# Substitutions in a nanobody against regulator of ribonuclease activity B

The target was regulator of ribonuclease activity B from Pseudomonadota: MNDDKQAIREINAVSSGDEVHVILHYLYVPSNEVANQISKDLKQRGFQVEERLGADCENWLVLAKHNAVPTEELIASVRQSLEEMMDSVGGEYDGWEAEMPDRDGNPPRLQ

The starting nanobody, numbered sequentially along its chain, was: EVQLVESGGGVVQPGGSLRLSCVASRITFGTHAMAWYRQTPGNQRDWLATINSSGRTNYADSVKGRFTVSRDNAKNTVYLQMNSLRPEDTALYYCRDDRSEYWGQGTLVTVSS

Predicted structure:
């Protein structure tokens, strides 16, 4: 929670504060089967979803992406929803990131 | 893409300590899981420790009790504190998160008397 506020403040320091960003949410679940289930649910909620074996080679990453302005209200609401979903399946919500908007020749967004 | 840079390696005596650092090279905001690995020549990389967005940590049995992973979100940095080092801890150490498709160059730790 406190980390979200600080991250949002840092984003606002390098952008106008009302810009849409690609926001990526990191969800870790205990099996491929749970990852498939969660991915379907998230797609129905409007997320773009990637899934793969996580870096620890044990848990599965479900990476949920959407375009939004990363306000405190939005991030808190999405965090709560995703944490509740993870609690129901024994997974963990491990945070989020926002990519810079595709402006000013600055590169990157996910292709 | 995100590139993570490891530092803090060096040469130490058995029983010594080192603290490794892992810093993201591009601007990213928010929290996410990060993990430490090590590799000796001719072998696969071994997972050592993970720290998630809430600060929860997990460790491989080989380092539990001797290594501590921590993070400083204000500095976008994850640390690996290595205590009671042994010659078998000699390896190239890497950090990684799930954003990266590539490994960095790592930081070399050598434990020898």
């Amino acid at each position: 929670m406190n980390d979200d506020k600080q991250a949002i403040r840092e984003i606002n320091a390098v952008s106008s504060g009302d810009e849409v960003h690609v926001i990526l949410h990191y969800l870790y679940v205990p099996s491929n089967e749970v990852a498939n289930q969660i991915s379907k649910d998230l797609k129905q909620r409007g997320f773009q979803v990637e899934e793969r074996l996580g870096a620890d080679c044990e848990n599965w990453l479900v990476l949920a992406k959407h375009n939004a302005v990363p306000t405190e209200e939005l991030i808190a609401s999405v965090r709560q929803s995703l944490e509740e979903m993870m609690d129901s399946v024994g997974g963990e919500y491990d945070g989020w990131e926002a990519e810079m908007p595709d402006r000013d020749g600055n590169p990157p967004r996910l292709q | 893409e995100v590139q993570l840079v490891e530092s803090g390696g060096g040469v130490v005596q058995p029983g010594g300590s080192l603290r490794l650092s892992c810093v993201a090279s591009r601007i990213t905001f928010g929290t996410h899981a990060m993990a430490w690995y090590r590799q000796t020549p001719g072998n696969q990389r071994d997972w050592l420790a993970t720290i998630n967005s809430s600060g929860r940590t997990n460790y491989a049995d080989s380092v539990k009790g001797r290594f501590t992973v921590s993070r400083d979100n204000a500095k976008n940095t994850v640390y690996l504190q290595m205590n009671s080092l042994r010659p078998e801890d000699t390896a190239l150490y890497y950090c990684r998160d799930d954003r990266s498709e590539y490994w960095g160059q790592g930081t070399l730790v050598t434990v020898s008397s």

All structures and binding effects described here were computed rather than measured.

## Step 1: R56I and D98E

With R56I and D98E, predicted binding decreased. The binder's Arg56, in CDR2, had formed a salt bridge with target Glu92, which isoleucine cannot do. Its Asp98, in CDR3, had hydrogen-bonded to target Tyr28 and the Ala55 backbone. The variant could not be placed reliably, so its contacts were unknown.

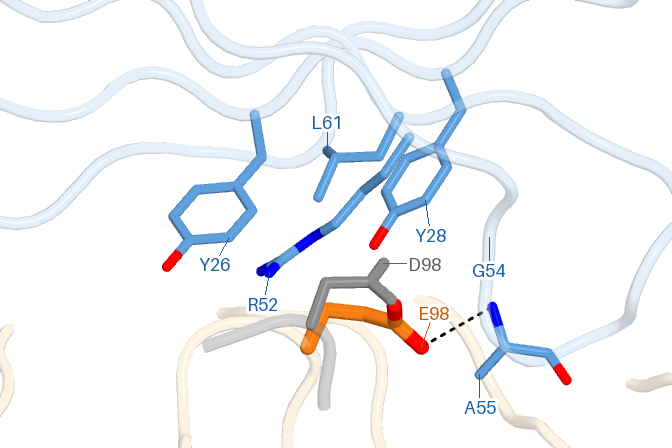
D98E near target Tyr28, Ala55 and Leu61, with the old side chain gray, the new one orange and target residues blue. Throughout, dashed lines are the polar contacts of just the one model drawn; the text follows the consensus of the predictions, so the two can differ.

## Step 2: D97G

The binder was altered by D97G, and its modelled grip loosened. Its Asp97 had made no lasting contact with the target, and the variant had no dependable pose. Contacts did not explain the loss, though glycine may have made CDR3 too flexible.

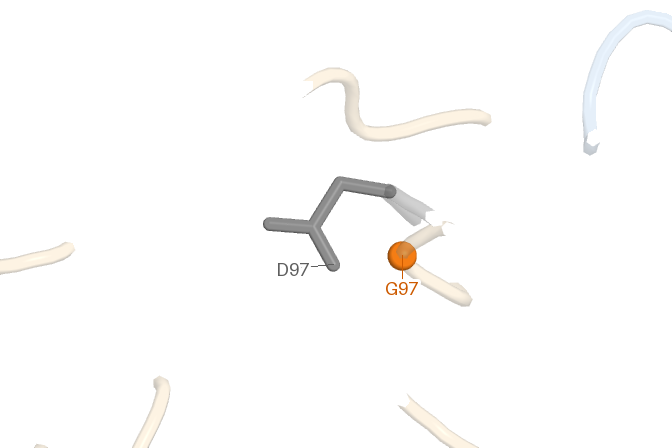
D97G, with no target residue close enough to be drawn.

## Step 3: N52R and D98R

N52R with D98R was a predicted loss for binding. The binder's Asn52, in CDR2, had hydrogen-bonded to target Glu92 and rested against Asp94. At position 98, a short acid gave way to a long base. No convincing complex emerged, and the substitutions' effects could not be separated.

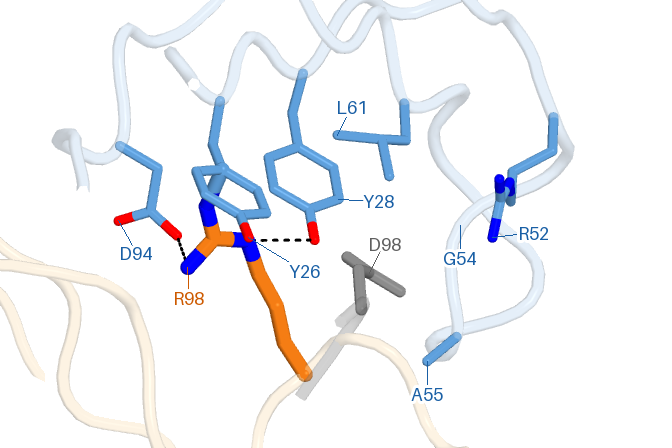
D98R near target Tyr28, Ala55, Leu61 and Asp94.

## Step 4: S53F and D98Q

Grafting S53F and D98Q onto the best design so far loosened its predicted hold. The binder's Ser53, in CDR2, had hydrogen-bonded to the backbone of target Asp94. Phenylalanine lacks serine's hydroxyl, while glutamine is longer than aspartate and uncharged. The pose was again uncertain.

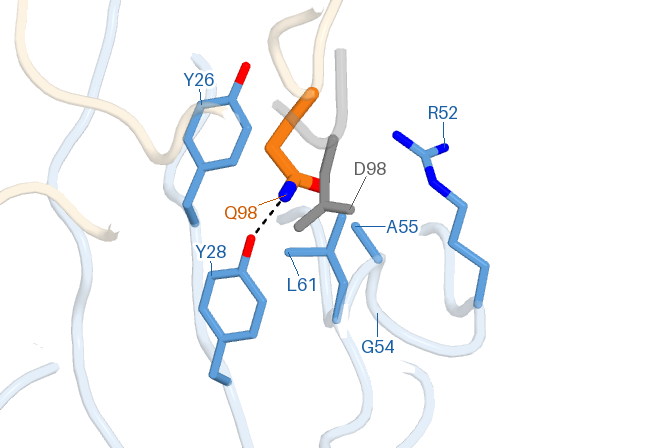
D98Q near target Tyr28, Gly54, Ala55 and Leu61.

## Step 5: T31Q and S53R

For T31Q and S53R, computed binding was weaker than in the best design so far. The binder's Thr31, in CDR1, had touched target Asp3 and paired backbones with Trp96. Both replacements were longer and might have crowded this region, but there was no trustworthy pose to check. The starting design remained the best so far.

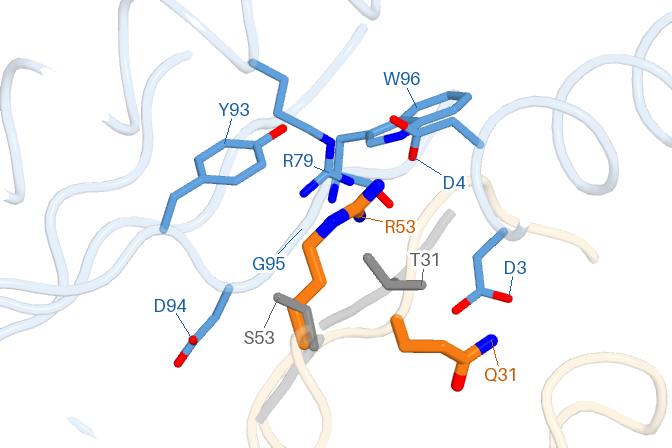
S53R and T31Q laid onto the earlier design's pose, near target Asp3, Asp94 and Trp96.

## Step 6: A35I and N52R

Once A35I and N52R were introduced, the predicted interaction strengthened. In CDR1, the binder's Ile35 reached target Ala55, where alanine had made no steady contact. Its Arg52 replaced asparagine's hydrogen bond to target Glu92 with a salt bridge and lay against Tyr28 as well as Asp94.

Both substitutions plausibly filled unused space, although binder Phe29 lost its packing on the target helix at Glu10, Ile11 and Val14. The pair was carried forward. N52R had also featured in step 3, so that loss probably owed more to D98R.

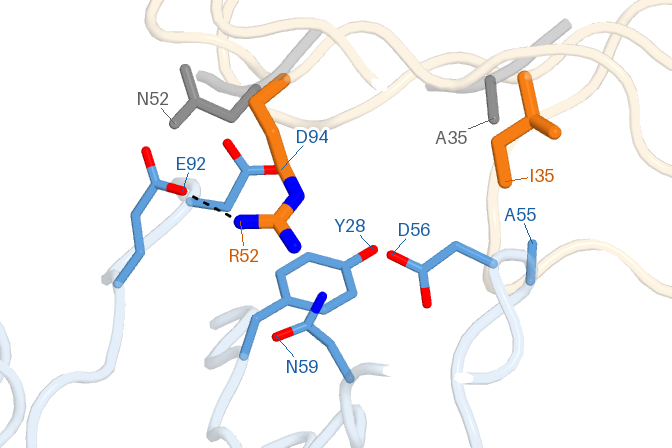
N52R and A35I near target Tyr28, Ala55, Glu92 and Asp94.

## Step 7: S53K and R99K

S53K and R99K brought little change in predicted binding. The binder's Lys53 kept a backbone hydrogen bond to target Asp94 but lost serine's other interactions there. In CDR3, Lys99 kept arginine's salt bridge to target Glu97, lost that to Glu99 and reached Leu63. The pose shifted and CDR1 traded contacts, so gains may have offset losses. Neither substitution was kept.

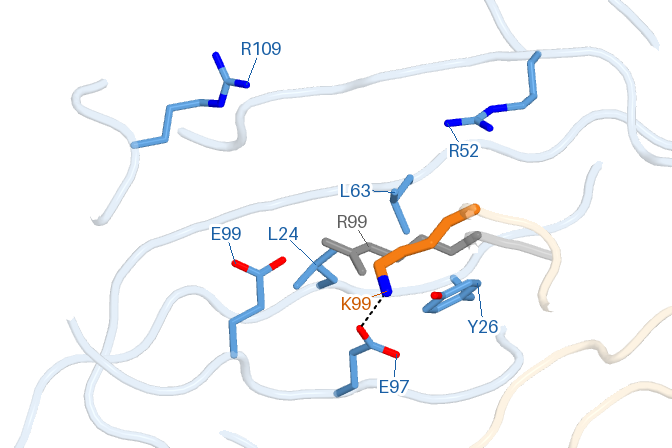
R99K near target Leu24, Tyr26, Leu63, Glu97 and Glu99.

## Step 8: T28Y and D98S

The binder received T28Y and D98S, and its modelled grip became far looser. Its Thr28, in CDR1, had rested on target Trp96 and Glu97, and tyrosine needs much more room. Serine might have been too short to reproduce binder Asp98's hydrogen bonds. Without a credible pose, neither idea could be confirmed.

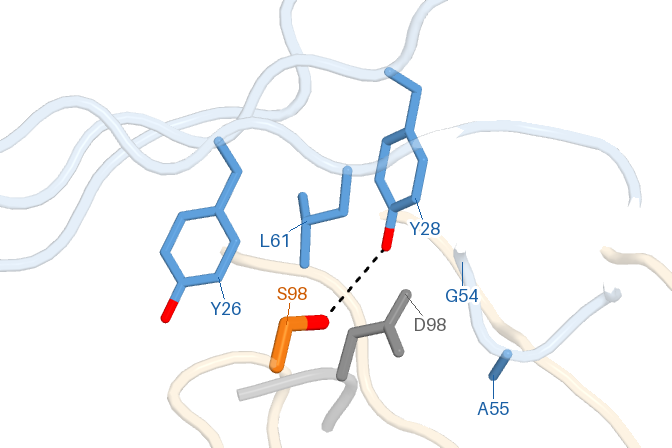
D98S near target Tyr28, Ala55 and Leu61.

## Step 9: A33G

A33G was a large predicted gain for binding. In CDR1, the binder's Gly33 made the same backbone hydrogen bond to target Asp94 as alanine had, and binder Arg52 gained packing against target Glu92.

So small a change in contacts did not explain the size of the gain. Removing the methyl group may have relieved crowding near target Tyr28 and Asp94, or let the backbone settle more comfortably. Gly33 was carried forward.

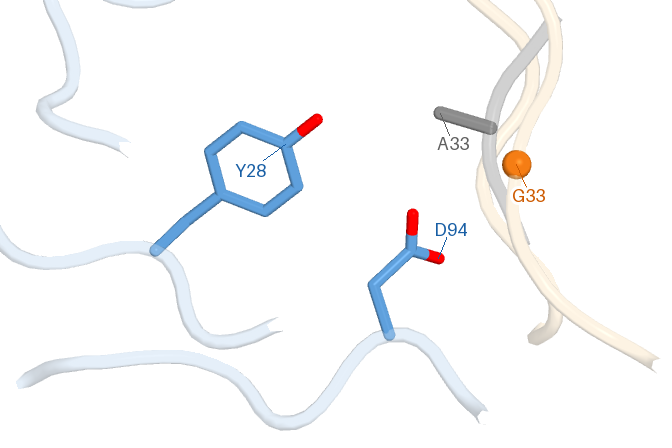
A33G near target Tyr28 and Asp94.

## Step 10: R52E and D98E

Adding R52E and D98E to the best design so far greatly loosened its predicted hold. The binder's Glu52 lost arginine's salt bridge and its contact with target Tyr28, and put negative charge beside target Glu92 and Asp94. Its Glu98 retained aspartate's contacts. Repulsion at position 52 was therefore the likelier cause, though it was not tested alone.

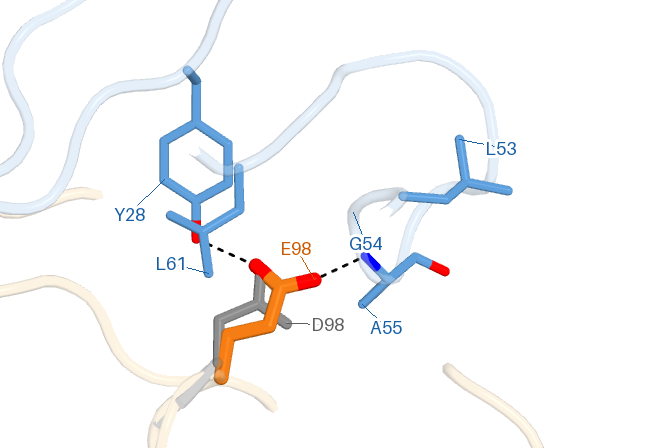
D98E near target Tyr28, Gly54, Ala55 and Leu61.

## Step 11: I27W and R52F

For I27W and R52F, computed binding was about level with the best design so far. In CDR1, the binder's Trp27 packed against target Met100, which isoleucine had only grazed. Its Phe52 gave up the salt bridge to target Glu92 but still covered Tyr28 and Asp94. Either bulk at position 52 was enough or Trp27 compensated. The pair was not kept.

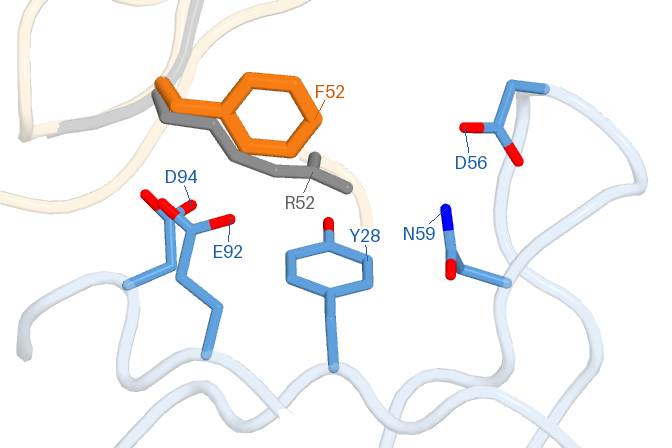
R52F near target Tyr28, Glu92 and Asp94.

## Step 12: R52V

Once R52V was introduced, the predicted interaction weakened. The binder's Val52 still touched target Glu92 and Asp94, but formed no salt bridge and fell short of Tyr28. A new hydrogen bond from binder Ser54 to target Glu92 did not make up the difference. Together with step 11, this suggested that reaching target Tyr28 mattered.

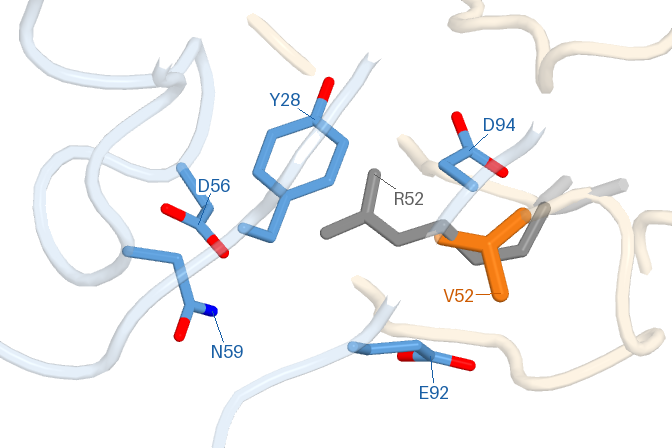
R52V near target Tyr28, Glu92 and Asp94.

## Step 13: R99Q

R99Q produced essentially no change in predicted binding. The binder's Gln99 lost arginine's salt bridges to target Glu97 and Glu99 while preserving its packing on Leu24, Tyr26 and Leu63. Charge therefore seemed to contribute little here, perhaps because exposed ion pairs compete with water. Arg99 stayed in place.

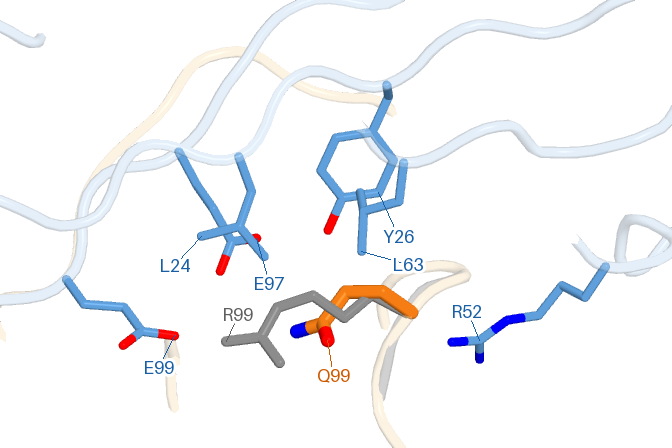
R99Q near target Leu24, Tyr26, Leu63, Glu97 and Glu99.

## Step 14: H32D and S53V

The binder was altered by H32D and S53V, and its modelled grip slackened sharply. In CDR1, its His32 had hydrogen-bonded to target Glu97, whereas Asp32 set a like charge beside that residue. Val53 kept its backbone bond to target Asp94 but lost the hydroxyl's bonds. Lys53 had lost those too in step 7 without a net penalty, which made repulsion from Asp32 the stronger suspect.

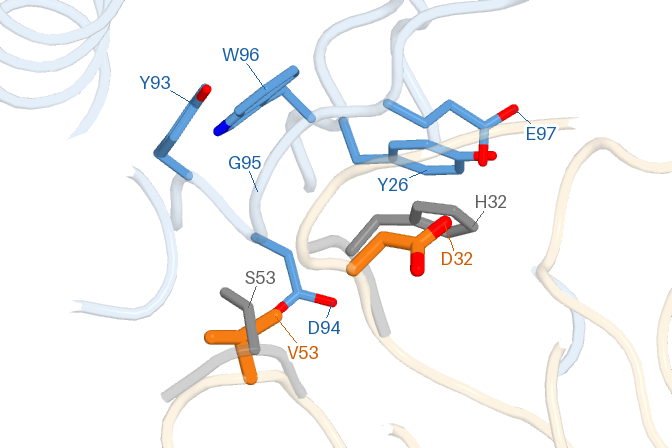
H32D and S53V near target Tyr26, Asp94 and Glu97.

## Step 15: R26S

R26S was roughly neutral for predicted binding. Neither arginine nor serine at this CDR1 position engaged the target steadily, which probably explained the indifference. Binder Thr31 lost some contact with target Trp96 at no evident cost. The substitution was not adopted.

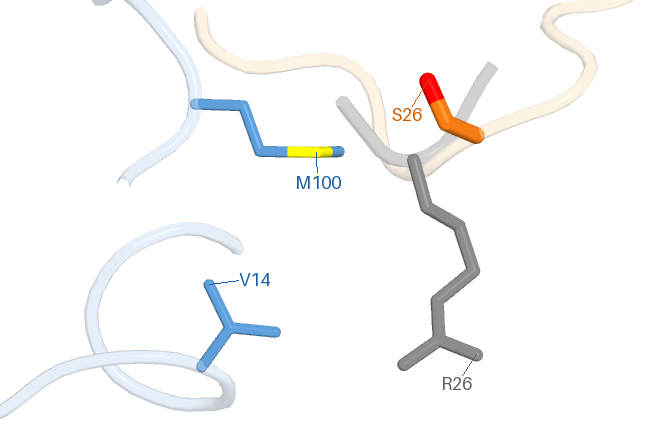
R26S near target Val14 and Met100.

## Step 16: T31I and R99W

Grafting T31I and R99W onto the best design so far improved its predicted hold. The binder's Ile31 kept its contact with target Asp3 and its backbone pairing with Trp96, but lost threonine's other contacts with Trp96. Its Trp99 gave up the salt bridges and target Leu24, spreading instead across target Tyr26, Glu50, Arg52, Leu63 and Lys65 and making a backbone hydrogen bond to that arginine.

The broad indole ring plausibly suited a surface of aromatic and aliphatic carbon. Binder Phe29 also gained contact with target Val14 and Met100. Neither substitution was tested alone, and both were carried forward.

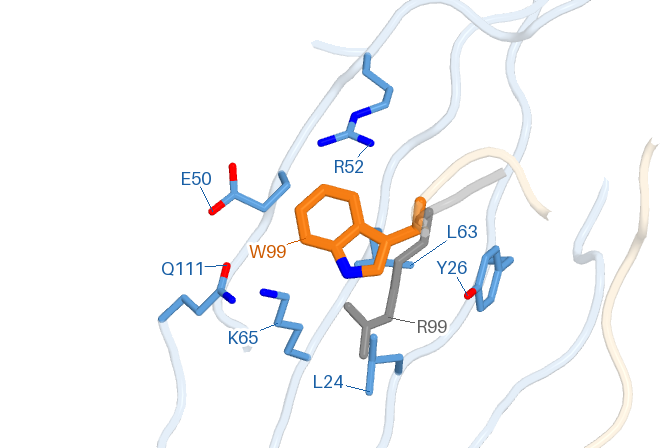
R99W near target Tyr26, Glu50, Arg52, Leu63 and Lys65.

## Step 17: I35W and S54Y

For I35W and S54Y, computed binding fell far below the best design so far. The binder's Trp35 touched target Tyr28 as well as Ala55, but Tyr54, in CDR2, lost serine's hydrogen bond to target Glu92 and found no stable partner. Binder Ser53 also lost its bond to the target Asp94 backbone. The larger rings may have disturbed the close fit.

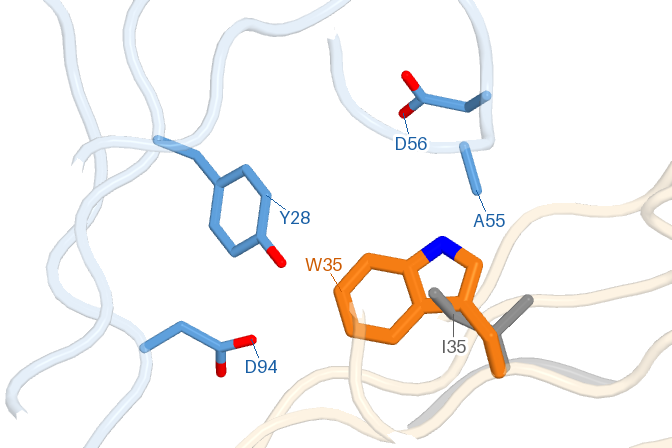
I35W near target Tyr28, Ala55, Asp56 and Asp94.

## Step 18: G33R

Once G33R was introduced, the predicted interaction weakened greatly. The binder's Arg33 kept the backbone bond to target Asp94, added salt bridges to Glu92 and Asp94, and lay against Tyr28. However, the binder's Arg52 lost its packing on target Tyr28 and Asp94. The two arginines apparently competed for one space. As in step 9, position 33 seemed best left without a side chain.

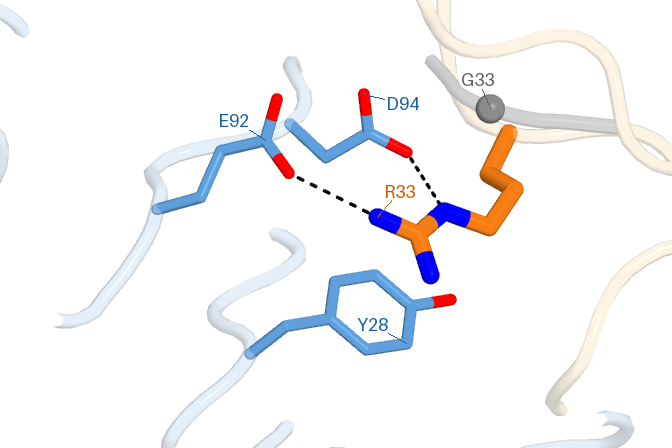
G33R near target Tyr28, Glu92 and Asp94.

## Step 19: D98Q and W99I

With D98Q and W99I, predicted binding decreased. The binder's Gln98 hydrogen-bonded to the target backbone at Leu53 and Ala55 but lost aspartate's bonds to target Tyr28 and Arg52. Ile99 still touched target Tyr26, Arg52 and Leu63, but lost tryptophan's backbone bond and its reach to Glu50 and Lys65. Either substitution could have contributed, and neither was kept.

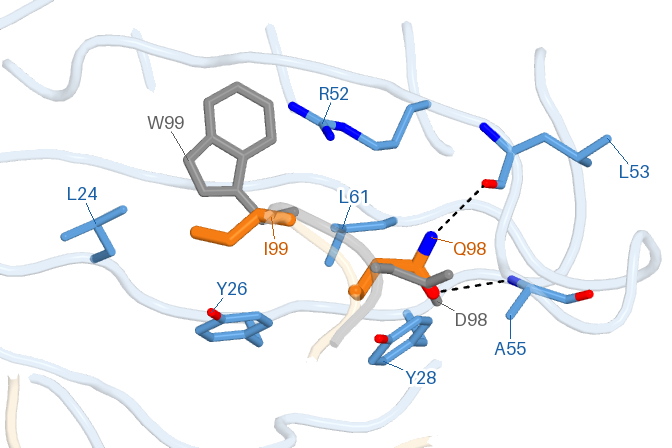
W99I and D98Q near target Tyr26, Tyr28, Arg52, Ala55 and Leu61.

## The resulting design

The best design overall came from step 16 and carried T31I, A33G, A35I, N52R and R99W. It was predicted to bind far better than the starting nanobody, with a confidently modelled interface.

Its sequence was: EVQLVESGGGVVQPGGSLRLSCVASRITFGIHGMIWYRQTPGNQRDWLATIRSSGRTNYADSVKGRFTVSRDNAKNTVYLQMNSLRPEDTALYYCRDDWSEYWGQGTLVTVSS

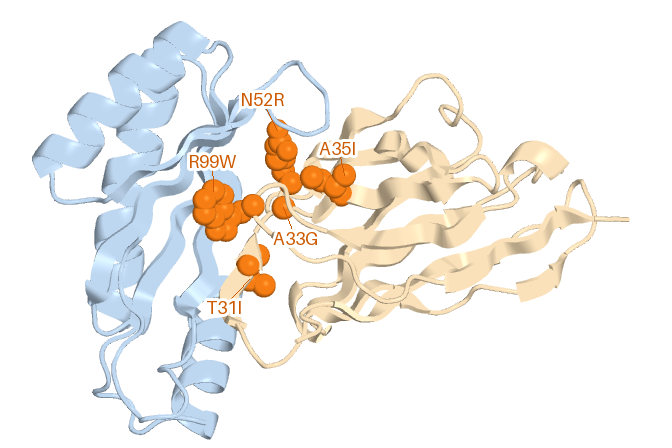
The whole final complex, with the target pale blue, the binder pale orange and side chains that differ from the start as orange spheres.

## What the predictions favored

Around target Tyr28, Glu92 and Asp94, the predictions favored glycine at binder position 33 and a large side chain at 52. Arginine at 52 combined packing with a salt bridge, while phenylalanine held level in one paired change. Beside them, binder Ser53, Ser54 and Arg56 supplied polar contacts, and the medium-sized, hydrophobic Ile35 covered target Ala55 alongside framework Tyr37 and Trp47.

In CDR3, the predictions favored keeping Asp97 and Asp98. Every variant replacing Asp98 fared worse, although each carried a second substitution. At binder position 99, broad aromatic packing over target Tyr26 and Leu63 appeared more useful than positive charge. In CDR1, binder Phe29 and Ile31 paired backbones with target Ala98 and Trp96, Phe29 covered the helix at Ile11 and Val14, and His32 hydrogen-bonded to target Glu97.

The predictions argued against acids at binder positions 32 and 52, which faced target acids, and against valine at 52 or glycine at 97. They also disfavored large rings at 35 and 54 together, and arginine at 33, where new salt bridges came at the expense of a neighbor's packing.